Student: The target is a bacterial MPN domain-containing protein.

Target sequence: MSQAIQPSAARRYRAVGSLGSVRISRSQCAELVAHARDDAPNECCGMLAASDGGFTAYFRAANEFASPMRFQIDSRDQIRITNEIESRGEEIGAIFHSHPHSEAYPSQTDVNLARWWPGVLWLICSLEPEEPIVRAFRIDGAEVEEVDLVVE

Starting binder sequence: QSESKEEFIQELIQQIKLLADELKRVERAAKEATSEEARKEEAKEIRRIRRRLPMFIRILIKELEKNQ

All structures and binding outcomes here are model predictions, so experiments might show something different.

In the first trial, what does the binder mutation F8->V do?

Tutor: It scores far below the starting design, which remains our baseline. F8, on the binder's first helix, lies against S75, R76 and I79 of a target helix. Valine keeps only the contact with R76. Its short, branched side chain probably cannot cover the surface that the phenyl ring spans.

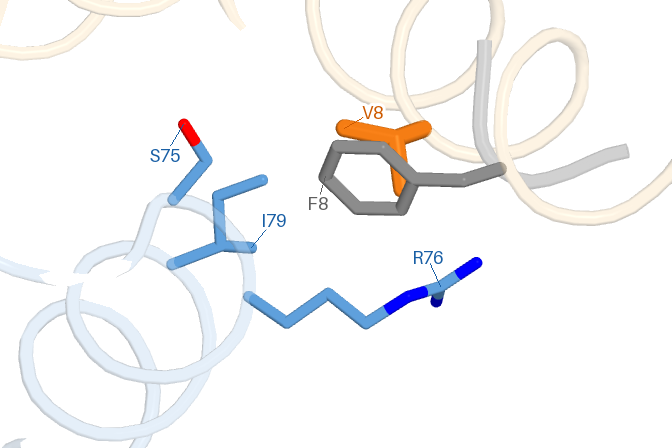
F8->V beside target S75, R76 and I79, with the old side chain in gray, the new one in orange and target residues in blue. The close-ups each come from a single predicted structure, whose polar contacts are dashed; the text follows the consensus of the predictions, so the two can differ.

Student: What about Q15->R + R48->Y + R58->K?

Tutor: That is a much poorer predicted binder than the baseline. R15 keeps glutamine's hydrogen bond to target N83. On the second helix, Y48 rests against target E86 and hydrogen bonds to it, where arginine bonds to its backbone, and K58 still meets target W116. Binder K62 even gains a salt bridge with target E64. These contacts do not explain the drop, and no single mutation can be blamed.

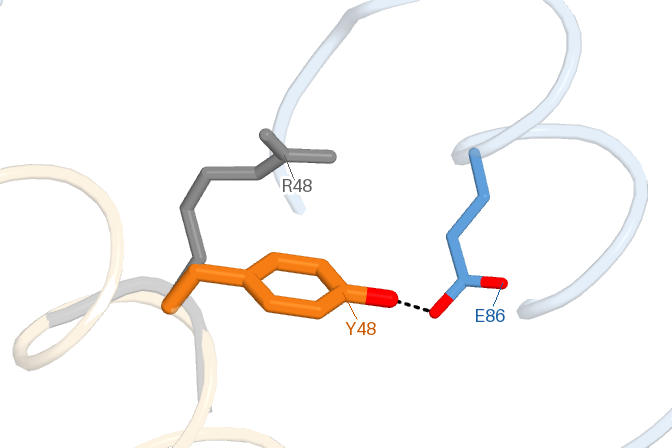
R48->Y near target E86, with the old binder laid onto the new pose.

Student: And Q15->L alone?

Tutor: It scores below the baseline. The amide of Q15, on the first helix, hydrogen bonds to target N83. Leucine cannot form that bond and only grazes target I79 and N83, so it seems to give up a polar contact for very little hydrophobic burial.

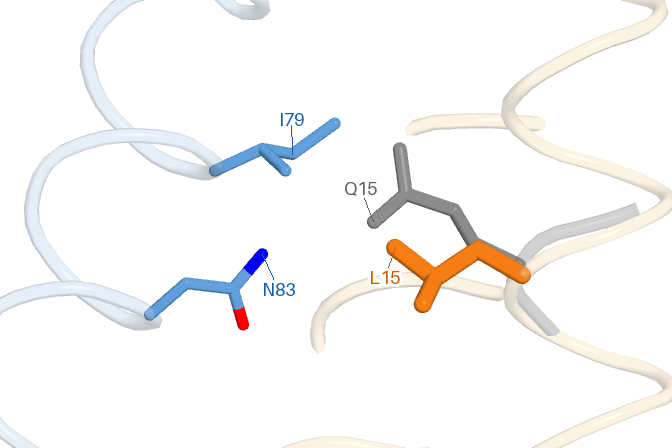
Q15->L with target I79 and N83.

Student: How does R58->M fare?

Tutor: It scores about level with the baseline and is not kept. Methionine lies against target W116 as arginine does, and binder K62 gains a salt bridge with target E64. This suggests that position 58 can do without a positive charge when a long, flexible side chain still covers the tryptophan.

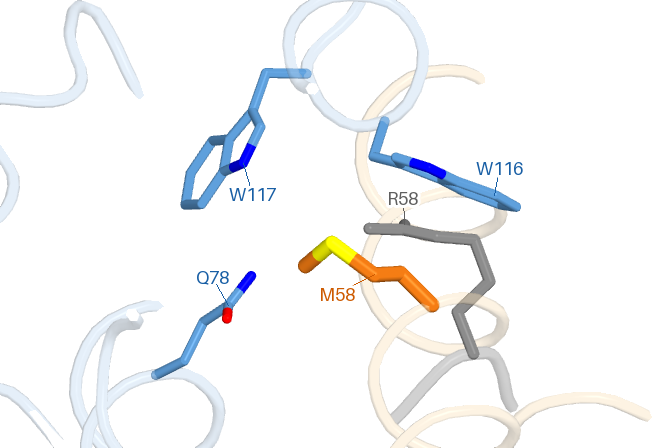
R58->M with target Q78, W116 and W117.

Student: What happens with S4->Q + R51->H + R52->S?

Tutor: The design scores far below the baseline. Before the change, binder S4 has a backbone hydrogen bond with target R76, R51 forms a salt bridge with target E91, and R52 leans on target T82 and E86. Afterward the binder cannot be placed reliably, so its new contacts are unknown. Shortening both arginines may matter, but the trial does not separate the mutations.

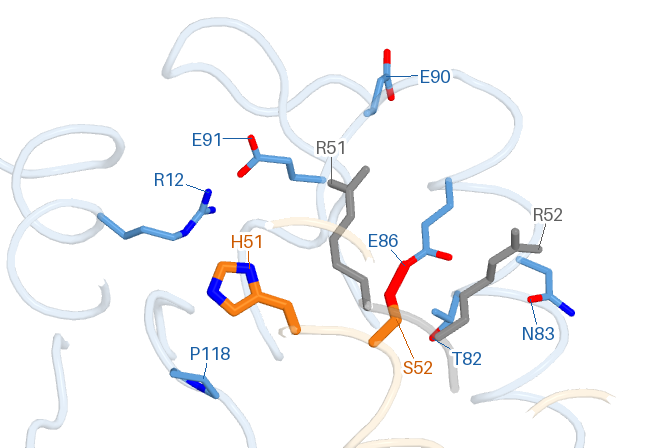
R51->H + R52->S near target residues including T82, E86 and E91.

Student: Back on the first helix, what does F8->E give?

Tutor: A poorer predicted binder. Glutamate only brushes target R76, with no salt bridge despite the opposite charges, and the ring's contacts with target S75 and I79 disappear. Binder F56 also loses target T82, and binder E63 loses its hydrogen bond to S75. As with valine, lost packing is the likely cost, though the contacts do not show why this drop is smaller.

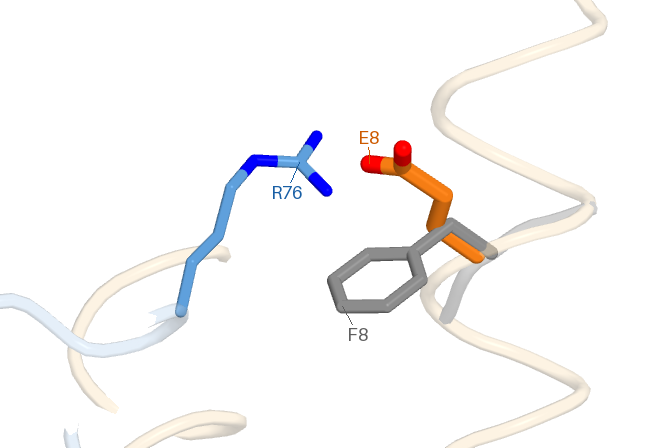
F8->E beside target R76, with the old binder laid onto the new pose.

Student: How about L12->F + R52->K + I59->L?

Tutor: Together they score below the baseline. F12 keeps the contact with target I79, and L59 keeps those with target S75, Q78 and I79. K52 gives up target T82 but adds a hydrogen bond to N83 and a salt bridge with E86. Meanwhile binder F8 loses touch with target S75. Altered packing may outweigh the new polar contacts, though each mutation's share is unknown.

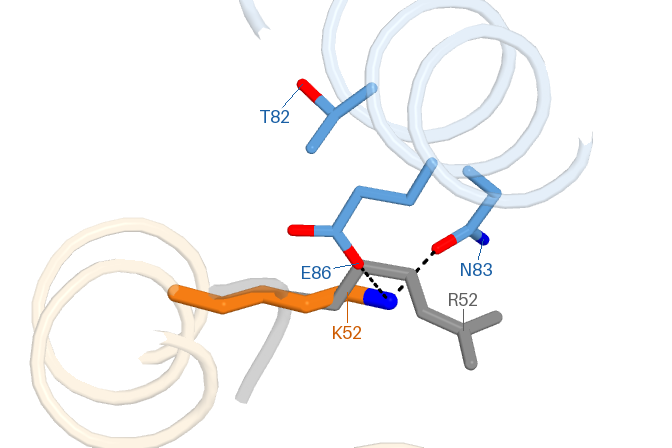
R52->K with target T82, N83 and E86.

Student: What does R52->H do by itself?

Tutor: It makes a poorer predicted binder, so the starting design is still the baseline. Histidine sits against target T82 and E86, like arginine, and adds a hydrogen bond to E86. The contacts alone do not account for the decline. One possibility is that a long, positive side chain suits this acidic neighbor better than a shorter, mostly neutral ring.

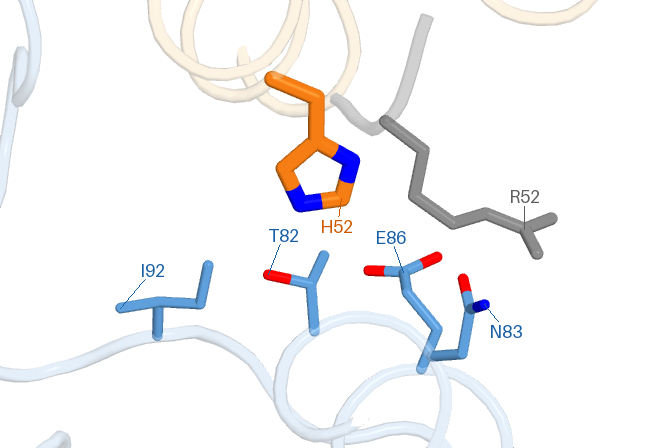
R52->H with target T82, N83, E86 and I92.

Student: And A43->K?

Tutor: It scores above the baseline and is carried forward. Position 43 is on the second helix, and neither alanine nor lysine makes a lasting contact with the target. Elsewhere, binder E45 comes close to target E86, a pairing of like charges that would not be expected to help. Lysine might act through the binder's own helix or overall charge, but the contacts leave the gain unexplained.

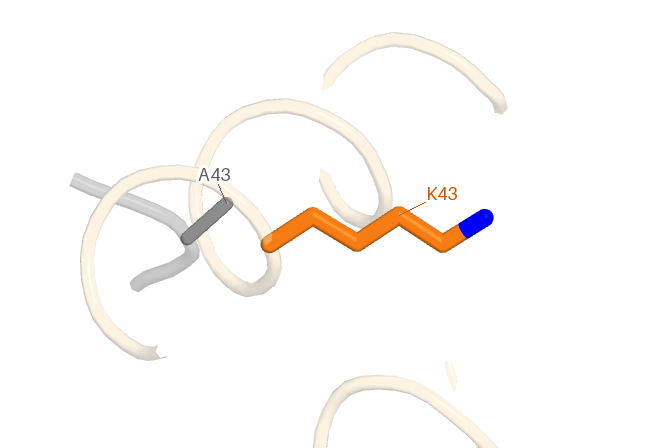
A43->K, with no target residue close enough to be drawn.

Student: With K43 in place, what comes of R58->Q?

Tutor: A much poorer predicted binder. Glutamine still touches target W116, but other contacts rearrange. Binder R47 gains a salt bridge with target E91 and R51 reaches target G119, while Q15 and R48 lose their hydrogen bonds to target N83 and E86, and M55 leaves target Q78. Since methionine is tolerated here, a shorter, polar side chain may be a less suitable partner for the tryptophan.

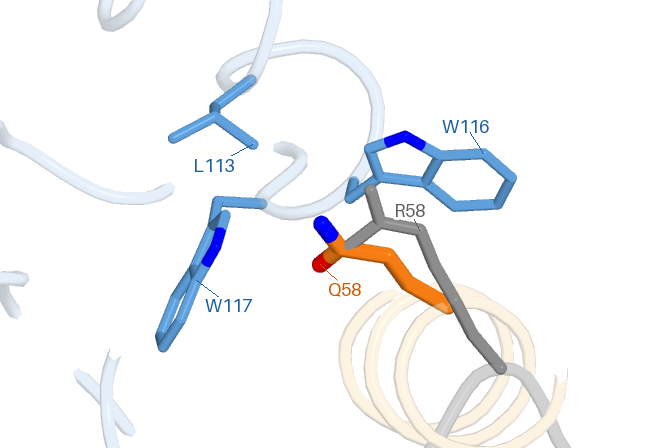
R58->Q with target L113, W116 and W117.

Student: What about its neighbor, with I59->Y?

Tutor: That scores far below the baseline. I59 nestles against S75, Q78 and I79 on the target helix, and with tyrosine the prediction settles on no trustworthy arrangement of the complex. A large ring tipped with a hydroxyl is plausibly too bulky for the space that isoleucine fills.

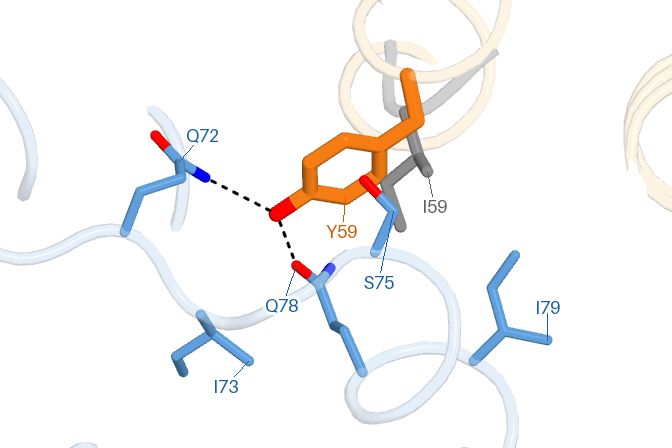
I59->Y with target Q72, I73, S75, Q78 and I79.

Student: How does A20->K + K40->A + R58->Q turn out?

Tutor: It scores below the baseline. Binder positions 20 and 40 have no stable target contact before or after, and Q58 stays against target W116. The binder shifts, so that R52 hydrogen bonds to target N83 and M55 reaches target I92, while E3 and Q15 lose hydrogen bonds to target R76 and N83. The drop is milder than with R58->Q alone, so the added pair seems to compensate partly, though neither can be singled out.

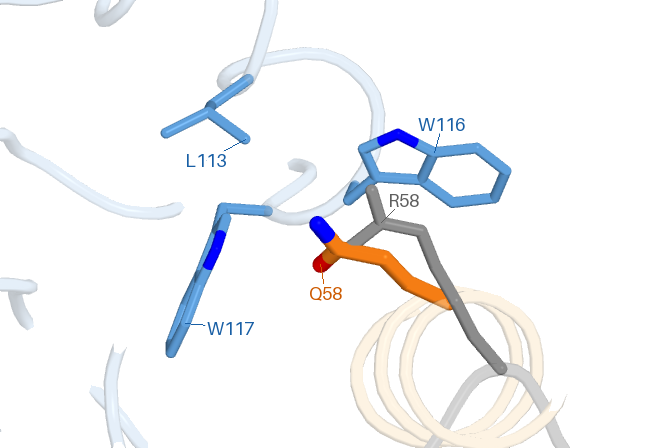
R58->Q, from the combined mutations, with target L113, W116 and W117.

Student: And F8->Y + R51->H + R52->Q?

Tutor: This is a far poorer predicted binder. In the baseline, F8 covers target S75, R76 and I79, R51 pairs with target E91, and R52 lies along target T82 and forms a salt bridge with E86. The variant's placement is too uncertain to say what replaces these contacts. It shares R51->H with an earlier large drop, but both trials also change R52, so the cause stays open.

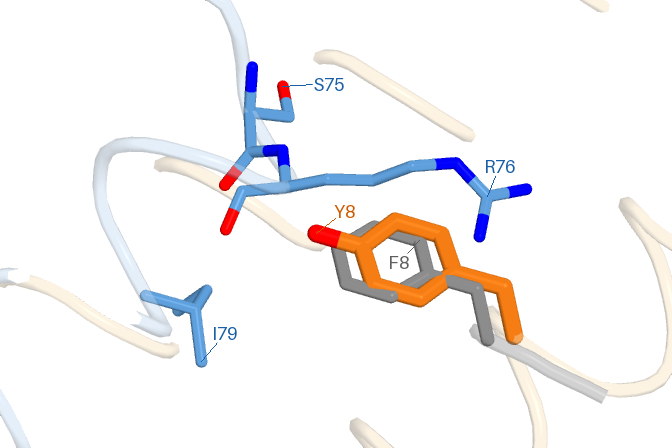
F8->Y near target S75, R76 and I79, with the variant laid onto the earlier design's pose.

Student: What does E3->R + R47->Y + R51->L do?

Tutor: It scores above the baseline, and all three mutations are carried forward with K43. On the first helix, R3 loses the salt bridge and backbone hydrogen bond that E3 makes with target R76. On the second, R47 has no steady partner, whereas Y47 lies against target Y13 and G119 and hydrogen bonds to the backbone of P118. L51 trades the salt bridge with target E91 for contacts with I92, W117, P118 and V120. Binder R48 now rests on E91, giving up its bond to the target E86 backbone.

The likely gain is that leucine and tyrosine cover a largely hydrophobic patch, which can be worth more than salt bridges exposed to water. That is an inference, since none of these mutations is tried alone.

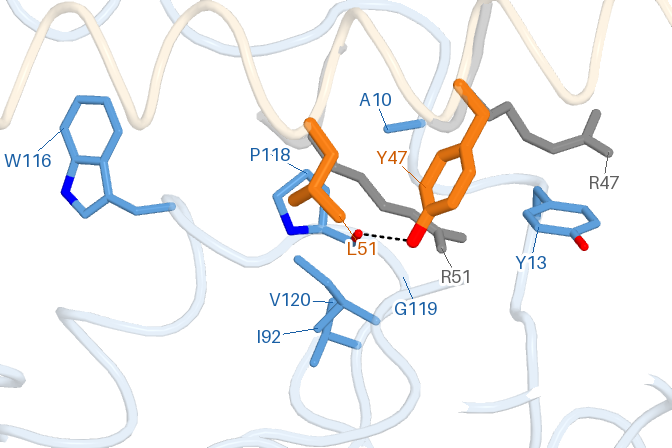
R47->Y + R51->L near target residues including Y13, I92, P118, G119 and V120, with the old binder laid onto the new pose.

Student: From that baseline, what about M55->F?

Tutor: It scores far below. M55, on the second helix, fits among target Q78, T82 and W117, and the phenylalanine variant has no dependable predicted placement. Both residues are hydrophobic, so shape is the likelier issue: methionine can bend into a space that may not admit a rigid ring.

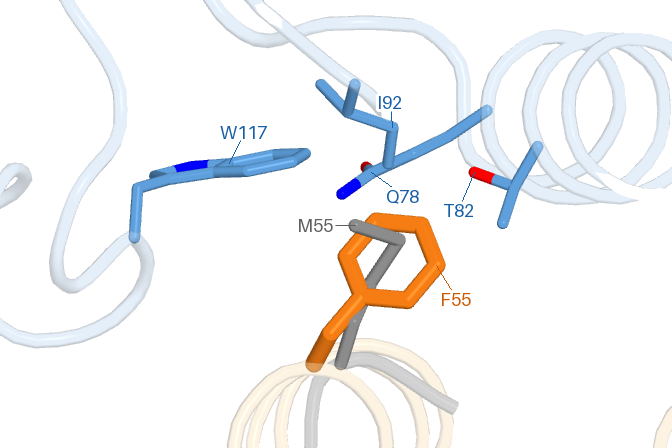
M55->F with target Q78, T82, I92 and W117.

Student: How does R58->H compare?

Tutor: It is a much poorer predicted binder than the baseline. Histidine keeps the contact with target W116, but binder Q15 and Y47 lose their hydrogen bonds to target N83 and P118, and R48 switches its salt bridge from target E86 to E91. New contacts from binder P54 to target P118 and M55 to target I92 do not make up the difference. As with glutamine, a shorter side chain may reach W116 only at the expense of the fit elsewhere.

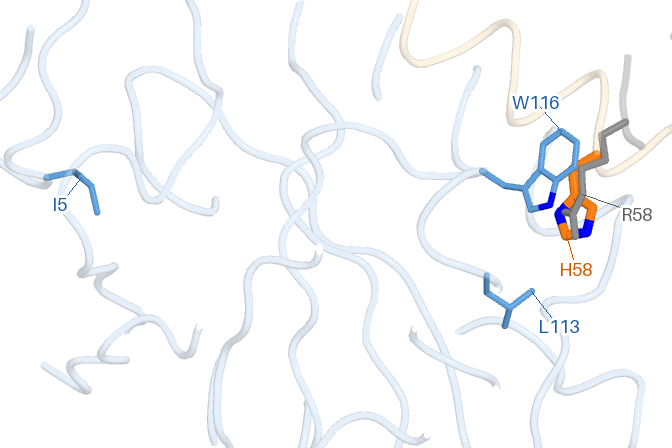
R58->H with target I5, L113 and W116.

Student: And I57->L?

Tutor: It scores about the same as the baseline, so I57 stays. Neither side chain at this second-helix position engages the target steadily, which fits the lack of effect from exchanging similar hydrophobic residues.

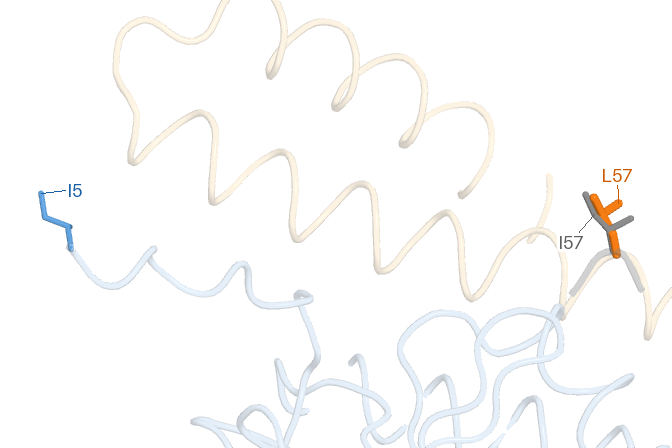
I57->L with target I5.

Student: Which design is best overall?

Tutor: The one carrying E3->R + A43->K + R47->Y + R51->L. It is a better predicted binder than the starting design, and its interface is modelled with confidence.

Final binder sequence: QSRSKEEFIQELIQQIKLLADELKRVERAAKEATSEEARKEEKKEIYRIRLRLPMFIRILIKELEKNQ

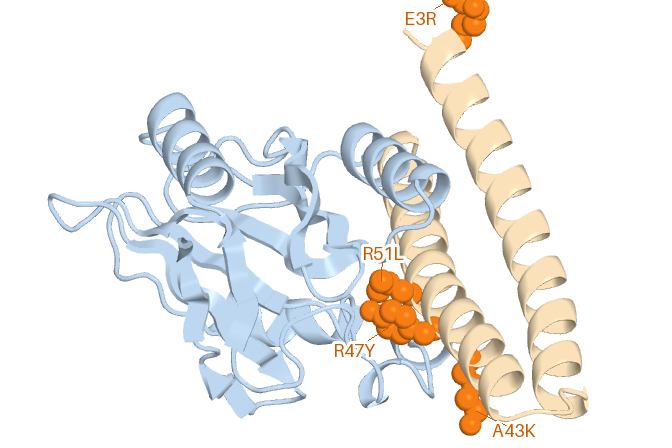
The final complex, with the target in pale blue, the binder in pale orange and the side chains that differ from the start as orange spheres.

Student: So what does this target want from a binder?

Tutor: The predictions favor well-fitted hydrophobic side chains along the target helix from S75 to T82, supplied by binder F8, L12, M55, F56 and I59. They prefer phenylalanine at 8, flexible methionine at 55 and compact isoleucine at 59. They also favor the combination containing Y47 and L51, which extends the interface over target Y13, I92 and the loop from W117 to V120.

Around that core, the favored design has glutamine at 15 to hydrogen bond with target N83, arginines at 48 and 52 beside target E86, and lysines at 62 and 66 beside target E64, although those lysines are never varied. Position 58 appears to need a long side chain against target W116, with arginine and methionine scoring alike. Lysine at 43 is favored without a steady target contact.

The predictions argue against valine or glutamate at 8, leucine at 15, histidine at 52, bulky rings at 55 or 59, and glutamine or histidine at 58. An added hydrogen bond or salt bridge is no guarantee of better predicted binding, so judge each mutation by the fit of the whole interface.